A helical minibinder for the ribonuclease VapC

The binder covers a largely helical surface of the ribonuclease VapC from a Candidatus Woesearchaeota archaeon. Leucine, phenylalanine and tyrosine side chains form a hydrophobic patch there, bordered by many acidic residues and a few basic ones. The binder is a 69-residue protein with three helices.

Target sequence: MIGLDTTAVIDLFRGDPGMKKFLEKNKEPLATSMLNYLEIHFGIDPEVDQEEADYYEQFFHDTYFLDLTGQACRRASALHWSLRKKGKPIGKFDCVIAACLLENGVKKILTRNKKHFQHIDGIQVISY

Starting binder sequence: MKKKSVYSQAMDLASELYELTKKEYRENPEVTAEELVKVLEDYIKENAEDYSKELEDIAALRFLVKLQQ

The predicted pose of the binder on its target:
């Protein structure tokens, strides 16, 4: 199972050719997270872009959608502080995405931003 | 007349082909996702009311996501 960061979700929505080529060869199910959902909806006004909002809603339904738990939130905090102490901080939302994947046993992430996730123990980073 | 968006058209096309092909794809390892995408793309080029490369690419990606389930 391969989890997506939000950049990968957006690239799927927009028809990215590199993502298409990756998915043509991929056999593993895709996982998305509540934080992907949150970040996407910050970029959409549903009163103006109802068809875009409907498209993303159905897209999340077509993947293994991972909820955000208190355990994932605590793990995200621990990851944030661990990376900061190593001098390799990443965005807090990226910490939450990674923690959500790890709490659900998802050990692979598909991302355009390999450098955001490459120092996270237990996650294999896949680029497209 | 009300024109469908590229996203609505892409979702309809991807869903139609997925329903027709999902059993064959899952049961026959010789059938590849790439082959089915070519079928979808050819269908869109021949039959879409308002063809664009954007429609084709979005539909293909949506179809591929459905195949990953």
């Amino acid at each position: 199972m391969i989890g997506l960061d939000t950049t990968a979700v957006i690239d799927l929505f927009r028809g990215d050719p590199g993502m298409k080529k990756f998915l043509e060869k991929n056999k593993e199910p895709l996982a998305t997270s509540m934080l992907n959902y949150l970040e996407i909806h910050f970029g959409i006004d549903p009163e103006v872009d109802q068809e875009e909002a409907d498209y993303y809603e159905q897209f999340f339904h077509d993947t293994y959608f991972l909820d955000l738990t208190g355990q994932a939130c605590r793990r995200a905090s621990a990851l944030h502080w661990s990376l900061r102490k190593k001098g390799k901080p990443i965005g807090k939302f990226d910490c939450v995405i990674a923690a959500c994947l790890l709490e659900n046993g998802v050990k692979k992430i598909l991302t355009r931003n390999k450098k955001h996730f490459q120092h996270i123990d237990g996650i294999q980073v896949i680029s497209y | 007349m009300k024109k469908k968006s590229v996203y609505s058209q892409a979702m309809d096309l991807a869903s139609e082909l997925y329903e027709l092909t999902k059993k064959e794809y899952r049961e026959n390892p010789e059938v590849t996702a790439e082959e089915l995408v070519k079928v979808l793309e050819d269908y869109i080029k021949e039959n879409a009311e308002d063809y664009s490369k954007e429609l084709e690419d979005i539909a293909a990606l949506r179809f591929l996501v459905k195949l990953q389930q």

In the starting design, the third helix places L61, L64 and V65 against a region that includes target L12, L23 and F59. Binder Y7 and M11, on the first helix, meet target Y55, while E41 on the second helix pairs with target K20. All structures and effects described here are computed rather than measured, each effect resting on how a structure prediction model rates the interface. Every mutant is made from the running best, initially the starting design, and compared with it.

(1) The substitution E34→Y, in the binder's second helix, is expected to reduce affinity. The glutamate lies against target E24, so replacing it removes a close pair of negative charges. The tyrosine mutant, however, cannot be placed on the target with confidence. The ring may be too bulky for this site, but no reliable contacts are available to confirm that, and E34 stays.

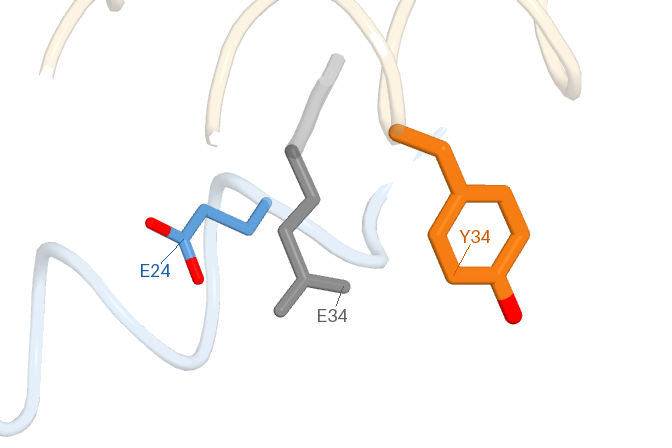
E34→Y beside target E24, overlaid on the earlier design's pose, with the old side chain in gray, the new one in orange and the target residue in blue. Throughout, dashed lines are the polar contacts of just the one model drawn; the text follows the consensus of the predictions, so the two can differ.

(2) In the third helix, R62→M is expected to enhance affinity. The arginine rests against target Y55, Q58 and F59, donates a hydrogen bond to the Q58 backbone and forms a salt bridge with target D62. Methionine retains only the contact with Y55. Elsewhere, binder Y7 reaches target E52, binder K53 moves away from the like charge of target K20, and binder Q69 loses its hydrogen bond to the D62 backbone. A flexible nonpolar chain may suit these aromatic neighbours because it avoids the cost of partly burying a charge. This mutant becomes the running best.

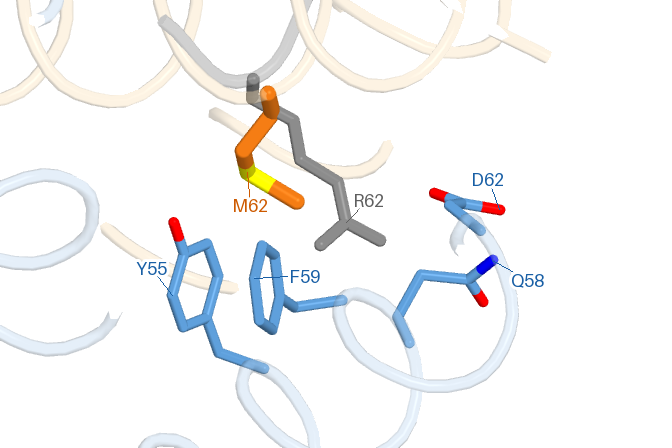
R62→M with target Y55, Q58, F59 and D62.

(3) Reduced affinity is expected from Y25→G, in the first helix. The tyrosine forms a hydrogen bond with target K27, and without it the binder's position is uncertain. Glycine also tends to destabilize helices, so the cost could come from the fold as well as from the missing bond. Y25 is retained.

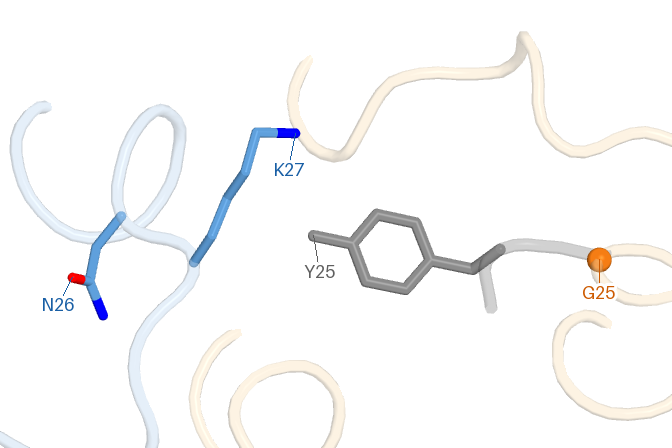
Y25→G near target N26 and K27.

(4) The mutant carrying L64→K, in the third helix, is expected to have greatly reduced affinity. Leucine fits against target K20, L23 and E24, whereas the lysine mutant yields no dependable model of the complex. Although lysine could in principle pair with E24, it would also bring a positive charge close to K20 and the nonpolar L23, which probably outweighs any benefit. The running best is unchanged.

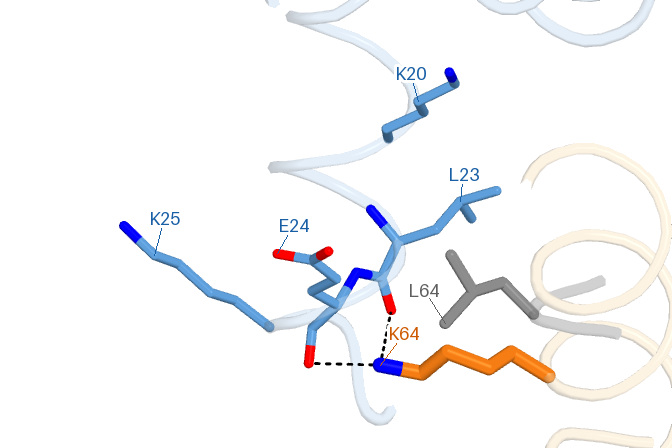
L64→K with target K20, L23, E24 and K25.

(5) Near the end of the third helix, Q68→E is expected to reduce affinity sharply. Glutamine forms hydrogen bonds with the backbone of target L23 and with N26, while touching L23 and L30. The mutant's contacts cannot be reliably assigned. Glutamate has nearly the same shape but lacks the amide's hydrogen bond donor, so the likely problem is an unsatisfied charge beside a backbone carbonyl and nonpolar side chains. Q68 stays.

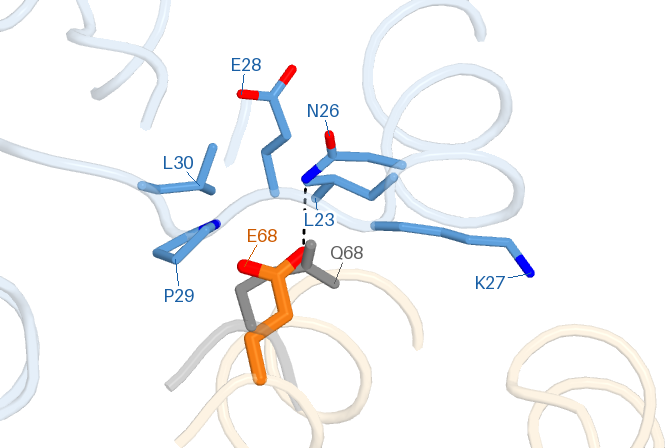
Q68→E with target L23 and the segment from N26 to L30.

(6) The substitution I58→R, also in the third helix, is expected to enhance affinity greatly. Both residues lie against target Y55, and the arginine mutant adds a hydrogen bond to Y55 from the binder's backbone at this position. Binder Y7 meanwhile gains a hydrogen bond to target E52 and loses contact with F13. Arginine's long stem may preserve the packing while its charge complements a generally acidic surface, though these modest contact changes do not fully explain so large an effect. R58 joins M62 in the running best.

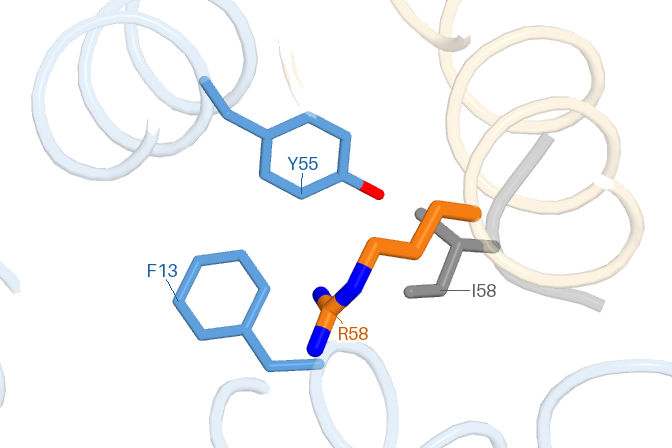
I58→R with target F13 and Y55.

(7) Expected affinity is essentially unchanged by S5→N, in the loop before the first helix. Serine touches target E51 and forms hydrogen bonds with it through both side chain and backbone. Asparagine preserves these interactions and adds a bond to target D49. Such a bond at the edge of the interface may offer little advantage over bonding to water. The running best keeps S5.

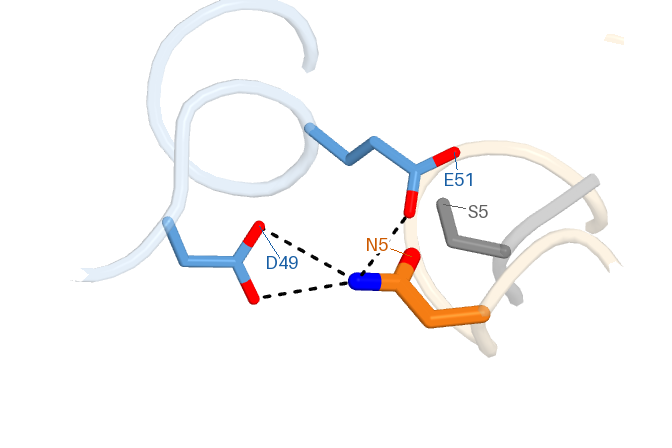
S5→N with target D49 and E51.

(8) A large reduction in affinity is expected for E34→L. In the current running best, the glutamate forms a salt bridge with target K21 as well as lying near E24. Leucine still touches E24 but cannot make the bridge. Distant contacts change too: binder P29 and E30 meet target K27 and K25, respectively, binder K53 again approaches target K20, and binder S5 loses its hold on target E51. The pattern suggests that the whole binder shifts, and the substitution is discarded.

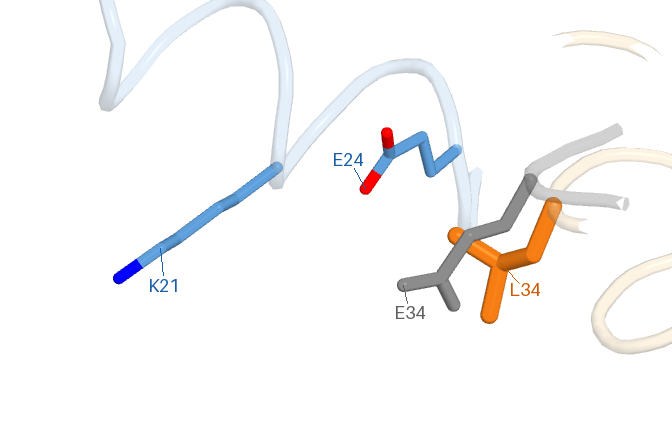
E34→L with target K21 and E24.

(9) With V65→I, in the third helix, affinity is expected to stay about the same. Valine contacts target L12 and F59, and the extra carbon of isoleucine extends this reach to L23 and D62. The site appears to accept either branched hydrophobic residue, with no evident reward for the added contact. V65 is retained.

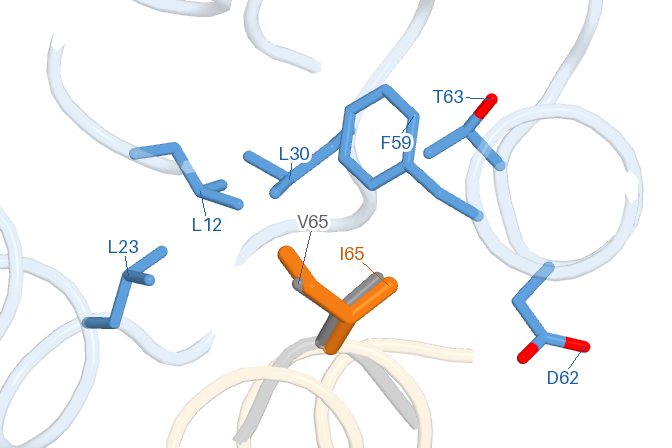
V65→I among target L12, L23, L30, F59, D62 and T63.

(10) The substitution M62→P is expected to reduce affinity severely. Methionine here rests on target Y55 and Q58, while the proline mutant has no well-defined placement. Proline lacks the backbone amide hydrogen needed within a helix, so it probably distorts the third helix and disturbs neighbouring interface residues as well. M62 remains in the running best.

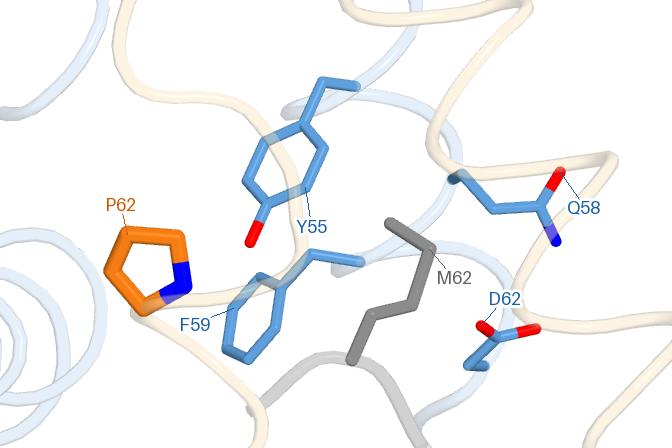
M62→P overlaid on the earlier design's pose, with target Y55, Q58, F59 and D62.

(11) In the second helix, V37→L is expected to leave affinity much as it was. Valine only grazes target K20 and E24. The longer leucine makes fuller contact with E24, but binder E41 loses its salt bridge to target K20, and binder L61 loses contact with target L12. The gain and losses may offset one another, and V37 stays.

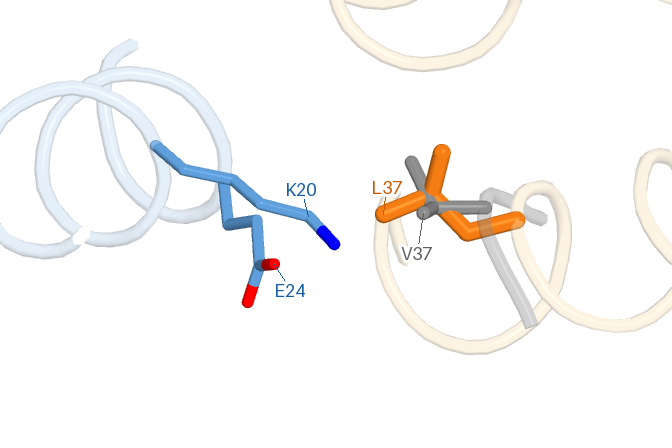
V37→L with target K20 and E24.

(12) Affinity is expected to be strongly reduced by L61→K, in the third helix. Leucine sits against target L12, G15 and K20, and no trustworthy arrangement emerges for the lysine mutant. A plausible reason is that the new charge would have to shed water beside L12 while facing repulsion from K20. The substitution is not carried forward.

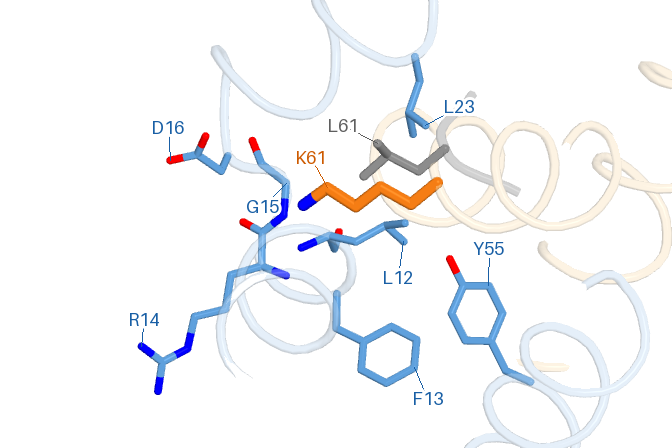
L61→K overlaid on the earlier design's pose, with target L12 through D16, L23 and Y55.

(13) The second-helix substitution E34→W is expected to reduce affinity greatly. It removes the salt bridge to target K21 along with the like-charge contact with E24, and leaves the binder's placement unresolved. Tyrosine, leucine and tryptophan all fare worse than glutamate here, which suggests that this position disfavors large hydrophobic side chains. Loss of the bridge cannot be the whole explanation, since it is absent from the design in which tyrosine is tested. E34 is kept.

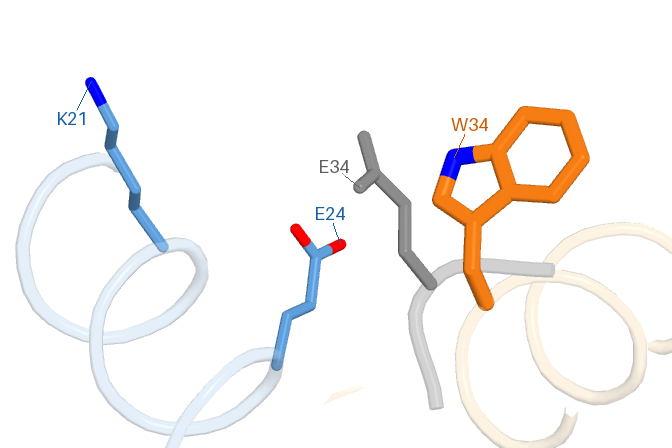
E34→W with target K21 and E24.

(14) No appreciable change in affinity is expected from Y7→F, in the first helix. Removing the hydroxyl eliminates a hydrogen bond to target E52, but the ring still lies against E51, E52 and Y55. Ring packing therefore seems to matter more than that bond. The running best retains Y7.

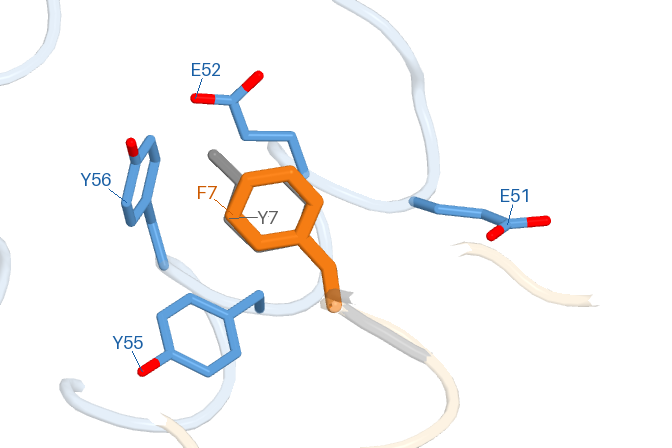
Y7→F with target E51, E52, Y55 and Y56.

(15) The substitution L61→A is expected to enhance affinity. Of the leucine's contacts with target L12, G15 and K20, alanine keeps only L12. Binder D57 now reaches target G15, however, and binder M62 reaches target F59, while the hydrogen bonds from binder Y7 to target E52 and from the R58 backbone to target Y55 disappear. The small side chain may let the third helix settle closer to the target without introducing a charge, as lysine does. A61 enters the running best.

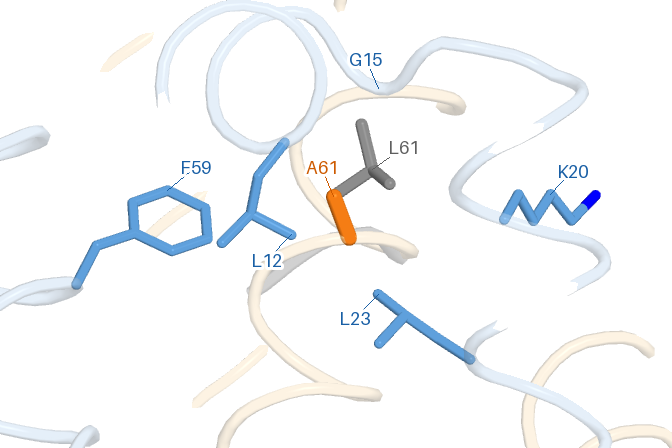
L61→A with target L12, G15, K20, L23 and F59.

(16) For M62→F, the expectation is reduced affinity. Phenylalanine touches the same target residues as methionine: Y55, Q58 and F59. The hydrogen bond from the binder's R58 backbone to Y55 returns, and binder M11 loses contact with target D54. These changes do not clearly explain the result, although a rigid ring may fit less easily than a flexible chain. M62 is retained.

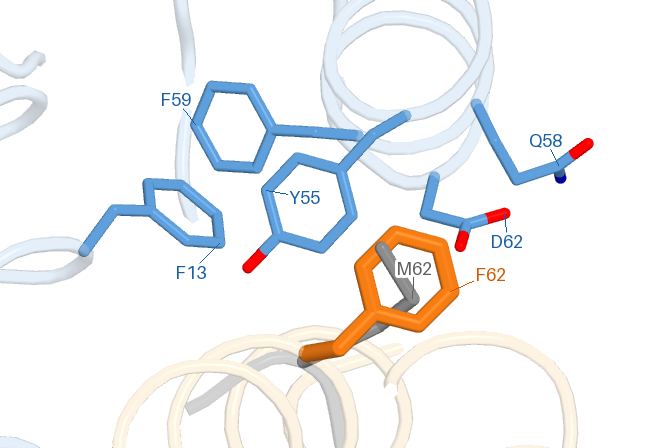
M62→F with target F13, Y55, Q58, F59 and D62.

The best design overall combines R62→M, I58→R and L61→A. Its interface is predicted with confidence, and its expected affinity is greatly enhanced over that of the starting design.

Final binder sequence: MKKKSVYSQAMDLASELYELTKKEYRENPEVTAEELVKVLEDYIKENAEDYSKELEDRAAAMFLVKLQQ

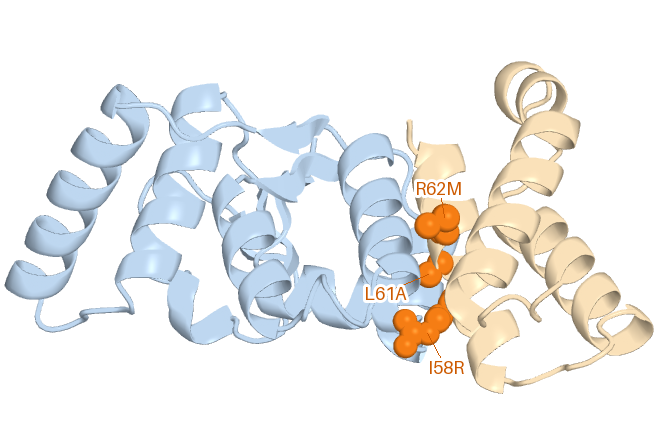
The final complex, with the target in pale blue, the binder in pale orange and the side chains that differ from the start as orange spheres.

Against this target, the predictions favor a helix that presents modestly sized nonpolar side chains to L12, L23, Y55 and F59. On the binder, this means a small alanine at 61, a flexible methionine at 62, leucine at 64, and valine or isoleucine at 65. Polar residues flank this stretch. Arginine is favored at 58, where in the final model it lies against target R14 and Y55 and bonds to the F13 backbone. Glutamine is favored at 68, where its neutral amide engages target N26 and the L23 backbone.

Outside that helix, the predictions accept tyrosine or phenylalanine at binder position 7 and serine or asparagine at 5, both beside target E51. They prefer tyrosine to glycine at 25, and glutamate at 34 despite the nearby target E24. Binder M11 and the salt bridges from binder E41 and K66 to target K20 and D62 also feature in the final interface, though none is tested directly. The changes predicted to weaken binding are lysine at 61 or 64, glutamate at 68, large hydrophobic residues at 34, phenylalanine at 62, and the helix breakers glycine at 25 and proline at 62. Added contacts alone are a poor guide to expected affinity here, since the favored residues at 61 and 62 are both smaller than those they replace.